# A nanobody against a helical surface of an ABM domain protein

A phenylalanine, the first of an adjacent pair on one helix, is the landmark of this site on an ABM domain-containing protein from Bacillales. The structures and outcomes described here are computed rather than measured, and real binding may differ.

Target sequence: MMKLQVALFNWLQIHIVSEQRPDDGAAKETVQFFETILKEDHQLTSFEACLDGSDERYVITYWRDEEMSTEVFDREDAERLWQDIEANPKYNE

Starting nanobody (VHH): EVQLLESGGGLVQAGDSLRLSCAASGRTSSIGTMGWFRQAPGKEREFVAAINLSDDSTYYADSVKGRFTISRDNAKNTVYLQMNSLKPEDTAIYYCAAKLPYVPPDPEDDPLYLYWGQGTQVTVSS

Folding the sequences together gives this model.
């Protein structure tokens, strides 16, 4: 079973990619894969991500029913997957 | 939806070679990494080998390193597992599995593989 922090980080990375590539069906499918892990394995009812006030970190706010929690990741780490995709023309075929 | 179909299993003697194939069909653009797992009777399923389809990086379990080679067909979403110097301990059902694109690395992590084949039996007699 994937640990929650790992699942949130993986979800965040692909969420950023899917937001930047709205027509990429493979990215959407990968988002759904990690969302299923978050919902089914970790019983999360909702989750969202935004940059913090410094624009240097992503804050994930997530809920297990009415219980709210947060997790924070460095922006550079969270955006690495998207940056790798932008640098590789194979993903634009 | 992706479908994986293994072939090439069978009965061989220790020291023999065998080549497994795994053909992917359906939405094959939804495949980033393909790999092989195996399960012997009474044991948990274990990682054997994987190949990342974007850069052809390969990964092997220590127990097969040097004897097994994973490769792919350039024109198709087909991967091969060349198994040399087979031992009775290699007897198992071999499963082809695939990860979605953009799934971060850990080729051994079973829960990251979304698509699974039905398996093909490999039996190595002494």
């Amino acid at each position: 079973m994937m640990k929650l922090q790992v699942a949130l980080f993986n979800w965040l990375q692909i969420h950023i990619v899917s937001e930047q590539r709205p027509d990429d069906g493979a990215a959407k499918e990968t988002v759904q894969f990690f969302e299923t892990i978050l919902k089914e394995d970790h019983q999360l009812t909702s989750f969202e991500a935004c940059l913090d006030g410094s624009d240097e970190r992503y804050v994930i706010t997530y809920w297990r029913d009415e219980e709210m929690s947060t997790e924070v990741f460095d922006r550079e780490d969270a955006e690495r997957l998207w940056q790798d995709i932008e640098a590789n023309p194979k993903y634009n075929e | 939806e992706v479908q994986l179909l293994e072939s090439g299993g069978g009965l061989v003697q220790a020291g023999d070679s065998l080549r497994l194939s795994c053909a992917a069909s359906g939405r094959t653009s939804s495949i980033g990494t393909m790999g092989w797992f195996r399960q012997a009777p009474g044991k948990e399923r274990e990682f054997v080998a994987a190949i990342n389809l974007s850069d052809d990086s390969t990964y092997y379990a220590d127990s097969v390193k040097g004897r097994f080679t994973i490769s792919r067909d350039n024109a198709k979403n087909t991967v091969y597992l060349q198994m040399n110097s087979l031992k009775p301990e290699d007897t198992a059902i071999y499963y082809c599995a695939a990860k979605l694109p953009y799934v971060p690395p850990d080729p051994e992590d079973d829960p990251l593989y979304l698509y699974w084949g039905q398996g093909t039996q490999v039996t190595v007699s002494s």

Numbering runs sequentially along each chain and follows no antibody scheme. Each step applies one or two mutations to the parent, meaning the best design so far.

## The nanobody's CDR3 and CDR1 loops

Step 1 makes L100N and Y102I in CDR3, and predicted affinity is lower. A leucine becomes a polar amide, and a tyrosine becomes a branched aliphatic residue. Neither the starting design nor this variant can be placed reliably on the target, so contacts cannot explain the result.

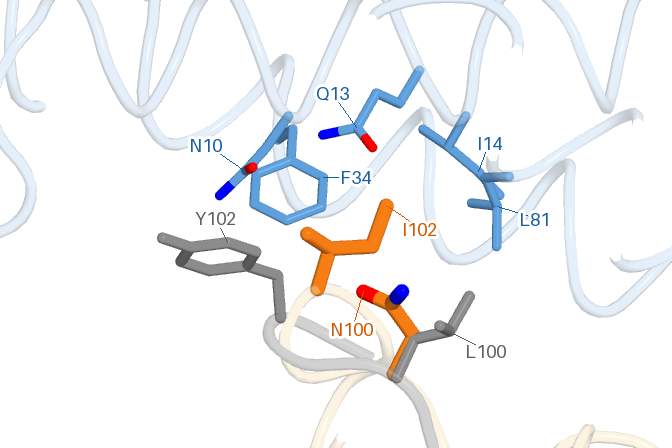
L100N and Y102I near target N10, Q13, I14, F34 and L81, with the old binder laid onto the new pose, old side chains in gray, new ones in orange and target residues in blue. In every panel, a dashed line is a polar contact in that particular model; the text follows the consensus of the predictions, so the two can differ.

Step 2, R27Y with S29N in CDR1, is disfavored by the calculation. The loop trades a positive charge for an aromatic ring and a hydroxyl for an amide. Its position on the target remains uncertain, and the starting design stays the parent.

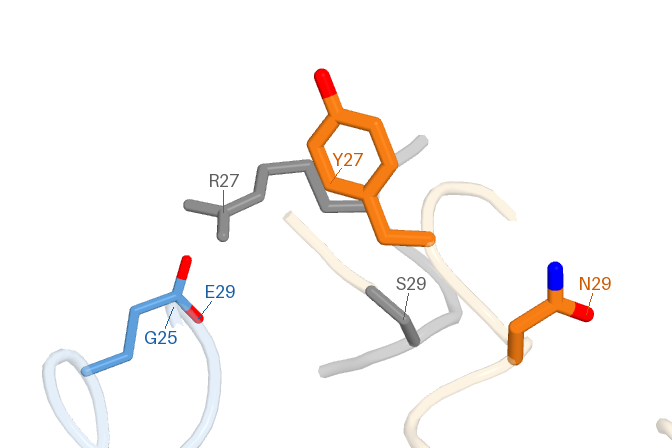
The binder mutations R27Y and S29N, with target G25 and E29.

Step 3 introduces P111D and L114R further along CDR3, for a large predicted gain. The nanobody now adopts a well-defined pose. Its D111 lies against target M1 and M2 and hydrogen bonds to the backbone of M2, while its R114 rests on target F33.

Aspartate can accept hydrogen bonds that a proline side chain cannot, and arginine offers a flat, charged group that suits an aromatic ring. Either could contribute, and this step does not separate them. Both mutations are carried forward.

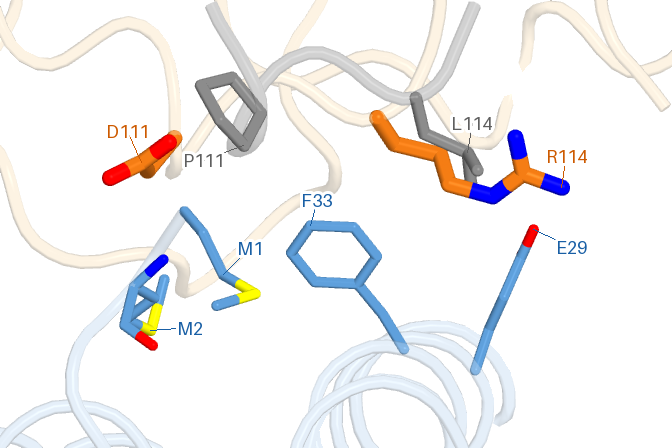
P111D and L114R, with target M1, M2, E29 and F33.

## Around target K90, Y91 and A26

Step 4 combines T33A in the binder's CDR1 with S54D in CDR2, and predicted affinity is higher. Binder position 33 makes no consistent contact as either threonine or alanine. At position 54, a backbone hydrogen bond to target K90 gives way to packing against that lysine and a hydrogen bond to target Y91. Binder D111 also gains a hydrogen bond to the backbone of target M1. An acid beside a lysine is a plausible benefit, though an indirect effect of the alanine cannot be excluded. Both join the parent.

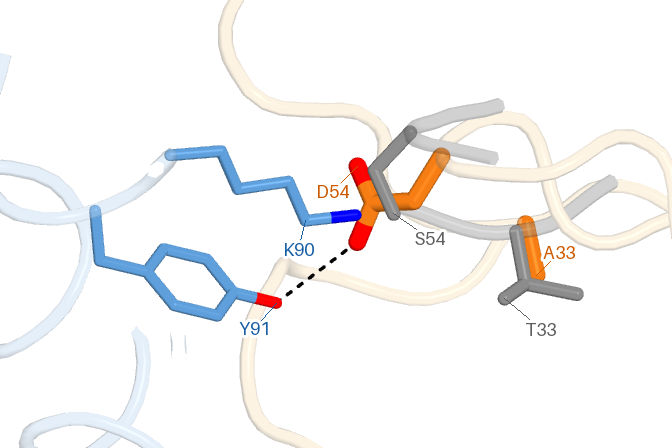
The binder mutations S54D and T33A, with target K90 and Y91.

Step 5, P101L in CDR3, is predicted to be helpful and is kept. Like the proline, the leucine sits against target A26 and makes a backbone hydrogen bond to target T30. These unchanged contacts do not explain the gain, although removing the proline ring may let the loop settle more comfortably.

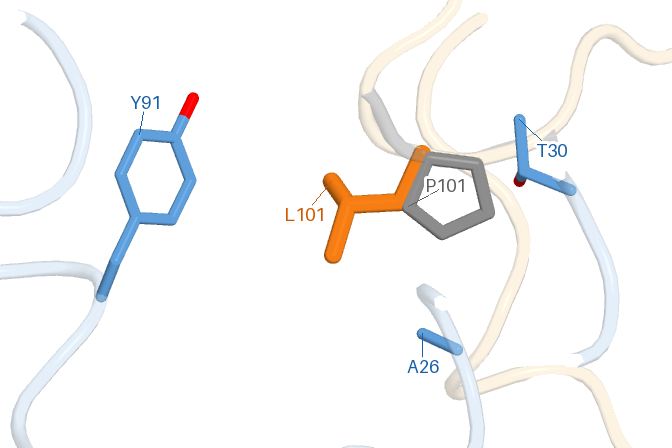
P101L, with target A26, T30 and Y91.

## The target's N-terminus and the F33 helix

Step 6 pairs D111A with Y113W, and the result is a predicted loss. Alanine cannot reproduce the aspartate's hydrogen bonds to the backbone of target M1 and M2, and it only grazes target M2, F33 and I37. Tryptophan at 113 stays as marginal to F33 as tyrosine. The missing hydrogen bonds are the likelier cause, and a new contact between binder P104 and target N10 does not rescue the pair.

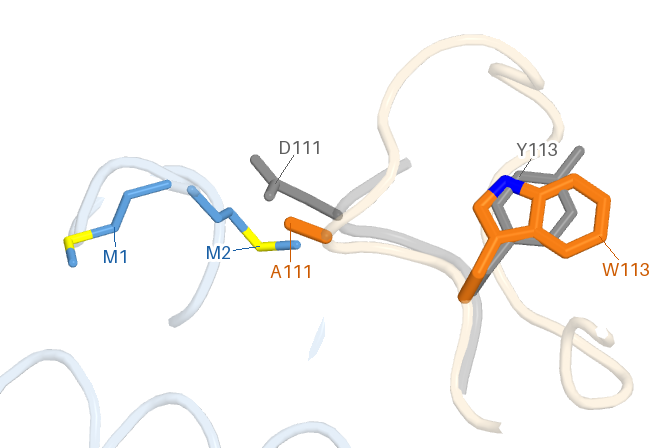
D111A and Y113W, with target M1 and M2.

In step 7, the reversion D54S together with L100N lowers predicted affinity. Binder S54 returns to its backbone hydrogen bond with target K90. Where L100 fits against target E29, T30 and F33, asparagine only brushes them, and binder Y115 loses its hydrogen bond to E29. A polar amide probably covers this helix face less well than leucine, but the reversion may share the cost.

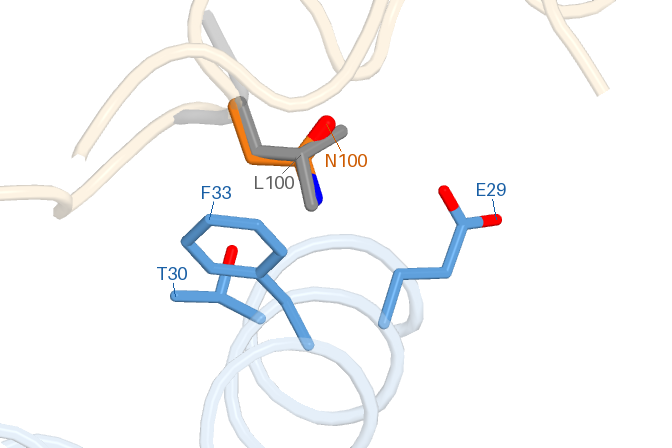
L100N, with target E29, T30 and F33.

Step 8, L112F with R114I, is strongly disfavored by the calculation. Binder F112 keeps the leucine's contact with target F34 and also reaches M2, while I114 stays on target F33. Binder Y102, V103 and P104 gain contacts with target T30, F33 and N10 respectively, but binder L101 loses its backbone hydrogen bond to T30. The added packing seems not to make up for the loss of that bond or of the arginine.

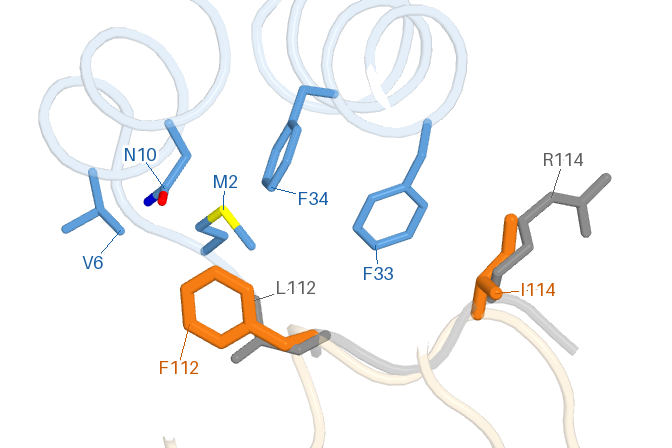
L112F and R114I, with target M2, V6, N10, F33 and F34.

Step 9 makes L100Y alone, and predicted affinity is much lower. The tyrosine meets the same target residues as the leucine: E29, T30 and F33. Around target E29, however, binder S30 gains a packing contact and binder Y115 loses its hydrogen bond. The larger ring may crowd this spot enough to disturb its polar neighbors.

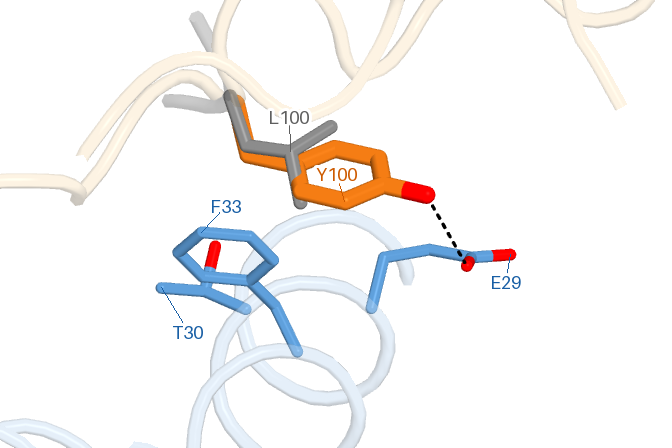
L100Y, with target E29, T30 and F33.

Step 10, Y113F, is predicted to be harmful. The mutation removes only a hydroxyl, and either ring makes just glancing contact with target F33, so the interface offers no clear explanation. The hydroxyl may matter to the loop's own shape or to its exposure to water.

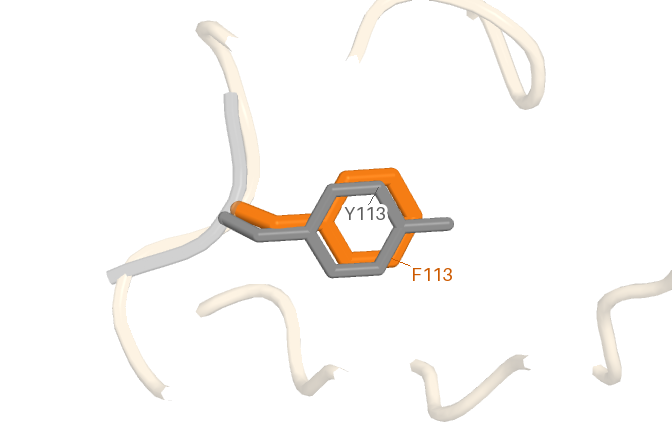
Y113F in the binder, with no target residue close enough to be drawn.

With L101Y, step 11 brings a large predicted loss. The tyrosine lies against target Y91, giving up the leucine's contact with target A26 and its backbone hydrogen bond to target T30. Binder L100 also leaves T30, although binder Y102 gains contact there and V103 reaches target F33. Since both proline and leucine at 101 preserve the hydrogen bond, the bulkier ring probably shifts this stretch of CDR3 on the helix.

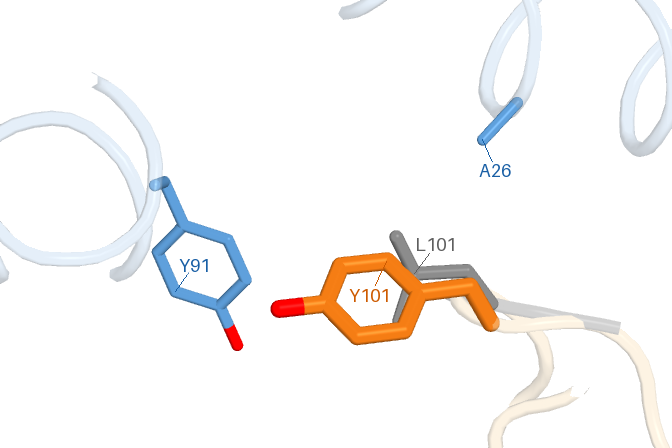
L101Y, with target A26 and Y91.

Step 12 makes R114I on its own, and predicted affinity falls sharply. Isoleucine still contacts target F33, so simply occupying the spot is not enough. The arginine's reach or charge, perhaps through a cation–π interaction with the ring, is the likely difference. This mutation alone could account for the large loss in step 8, which leaves the effect of L112F unresolved.

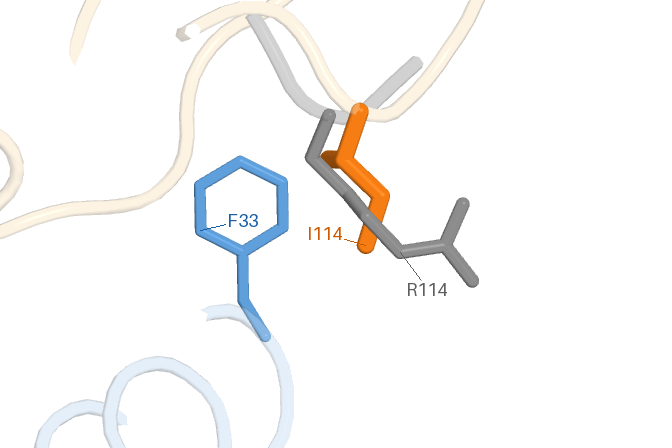
R114I, with target F33.

Step 13 joins L100N to the reversion D111P, a combination predicted to be very harmful. Binder N100 only skims target E29, T30 and F33. P111 sits loosely by target M1, M2, F33 and I37, without the aspartate's hydrogen bonds. Binder D54 also loses contact with target K90, and binder Y115 its bond to E29. New contacts from binder L101 to target Y91 and from binder P104 to target N10 apparently cannot offset the loosening of two parts of CDR3.

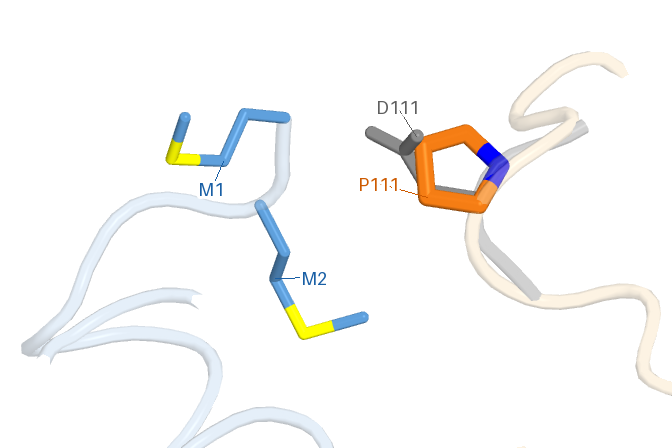
D111P, with target M1 and M2.

Step 14, L100F, gives much lower predicted affinity. The ring retains contact with target E29, T30 and F33, but its surroundings rearrange. Binder S30, L101 and Y102 gain packing against target E29, Y91 and T30 respectively. Meanwhile the hydrogen bonds from binder L101 to target T30 and from binder Y115 to target E29 disappear, as does the contact of binder D54 with target K90. Read alongside L100Y, this points to the ring's size and shape as the problem, with or without a hydroxyl.

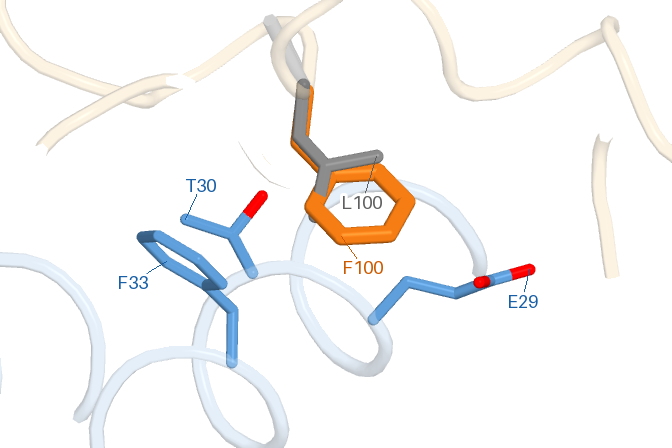
L100F, with target E29, T30 and F33.

Step 15 makes two conservative mutations, V103I and R114K, and the calculation disfavors them. Binder I103 extends from target F34 to T30 and F33 as well, while binder L100 loses contact with T30. K114 remains on target F33. The larger isoleucine may compete with L100 for room, or lysine may be an imperfect substitute for arginine's flat guanidinium group. The pair leaves both readings open.

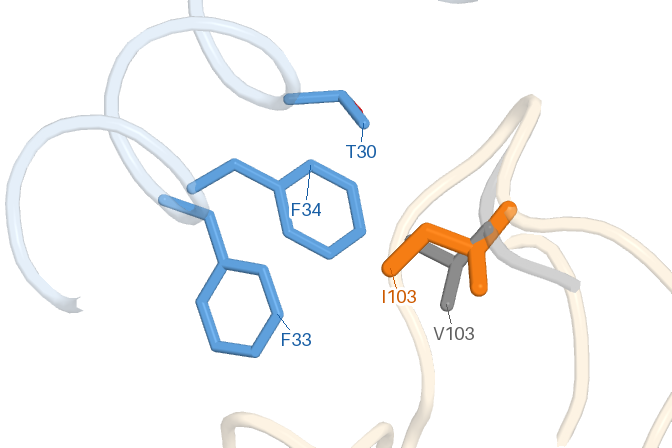
V103I, with target T30, F33 and F34.

In step 16, L100W and the reversion R114L produce a large predicted loss. In the parent, both positions contact target F33, and L100 also covers target E29 and T30. The variant has no reliable placement, so its contacts cannot be read. The outcome is consistent with the other aromatic residues at 100 and with the aliphatic isoleucine at 114.

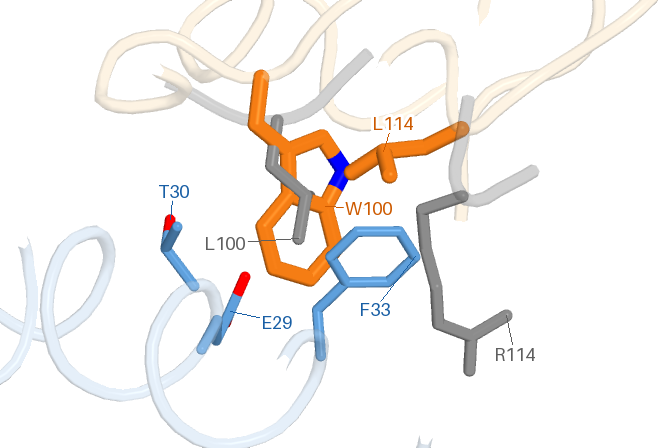
L100W and R114L, with target E29, T30 and F33.

## The edges by target K90 and F33

Step 17 combines D54S with Y113D, and predicted affinity is far lower. The parent's D54 rests against target K90 and its Y113 lies at the fringe of target F33, but the variant's position is too uncertain to compare. D113 removes a ring and adds negative charge to an already acidic stretch of CDR3, which might unsettle the loop. Its effect cannot be separated from that of the reversion.

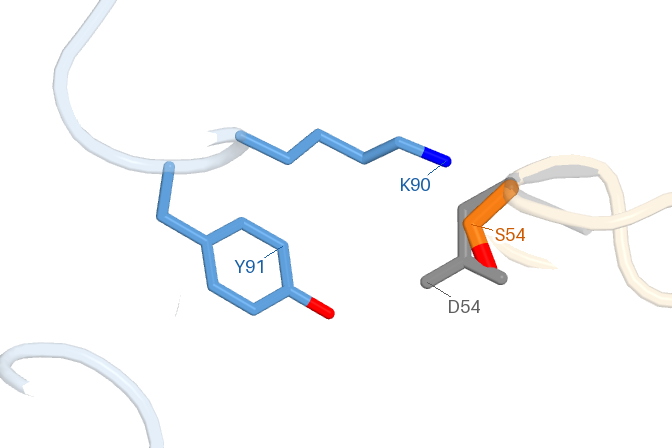
D54S, with target K90 and Y91 and the variant laid onto the parent's pose.

## The whole interface

The best design overall is the one made in step 5, carrying T33A, S54D, P101L, P111D and L114R. Its predicted affinity is far higher than that of the starting nanobody, and its interface is modelled with confidence.

Final nanobody: EVQLLESGGGLVQAGDSLRLSCAASGRTSSIGAMGWFRQAPGKEREFVAAINLDDDSTYYADSVKGRFTISRDNAKNTVYLQMNSLKPEDTAIYYCAAKLLYVPPDPEDDDLYRYWGQGTQVTVSS

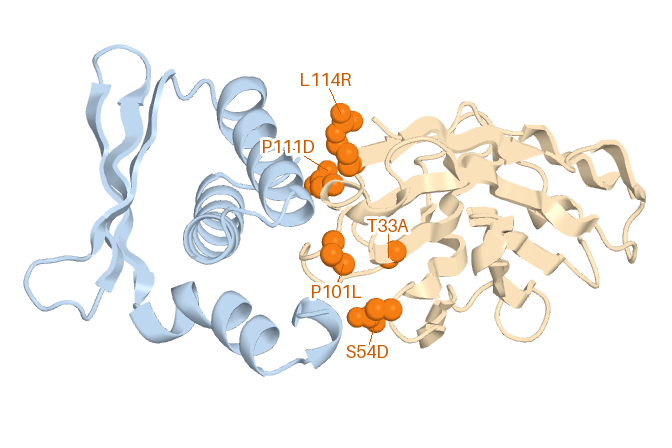
The whole final complex, with the target in pale blue, the binder in pale orange and the side chains that differ from the start as orange spheres.

The predictions favor a CDR3 that lays medium-sized aliphatic side chains along the F33 helix. Binder L100 covers target E29, T30 and F33, and binder L101 meets target A26 while its backbone bonds to T30. Binder V103 and L112 both contact target F34. Binder Y102 sits among target I14, D24, A26, A27, I85 and Y91 and hydrogen bonds to D24, a setting that suits a ring with a polar tip. Positions 102, 103 and 112 are never mutated alone, so the case for their side chains rests mainly on the modelled structure.

Around that core, the predictions favor specific polar groups: arginine at binder 114 against target F33, and aspartate at binder 111 bonded to the target's N-terminal backbone. The arginine has the more direct support, since 111 changes only in pairs. Binder S30 and Y115 supply hydrogen bonds to target E29, and tyrosine is preferred to phenylalanine at binder 113 despite little contact. Aspartate at binder 54 is a reasonable partner for target K90, though it is never tested alone and its bond to target Y91 is not consistently present.

The changes to avoid, according to the predictions, are aromatic rings at binder 100 or 101, an aliphatic residue at 114, and probably a small polar residue at 100. Extra contacts alone are a poor guide, because several disfavored variants add packing while losing hydrogen bonds to target E29, T30 or the N-terminus. The calculation favors side chains that fit this surface and leave those bonds intact.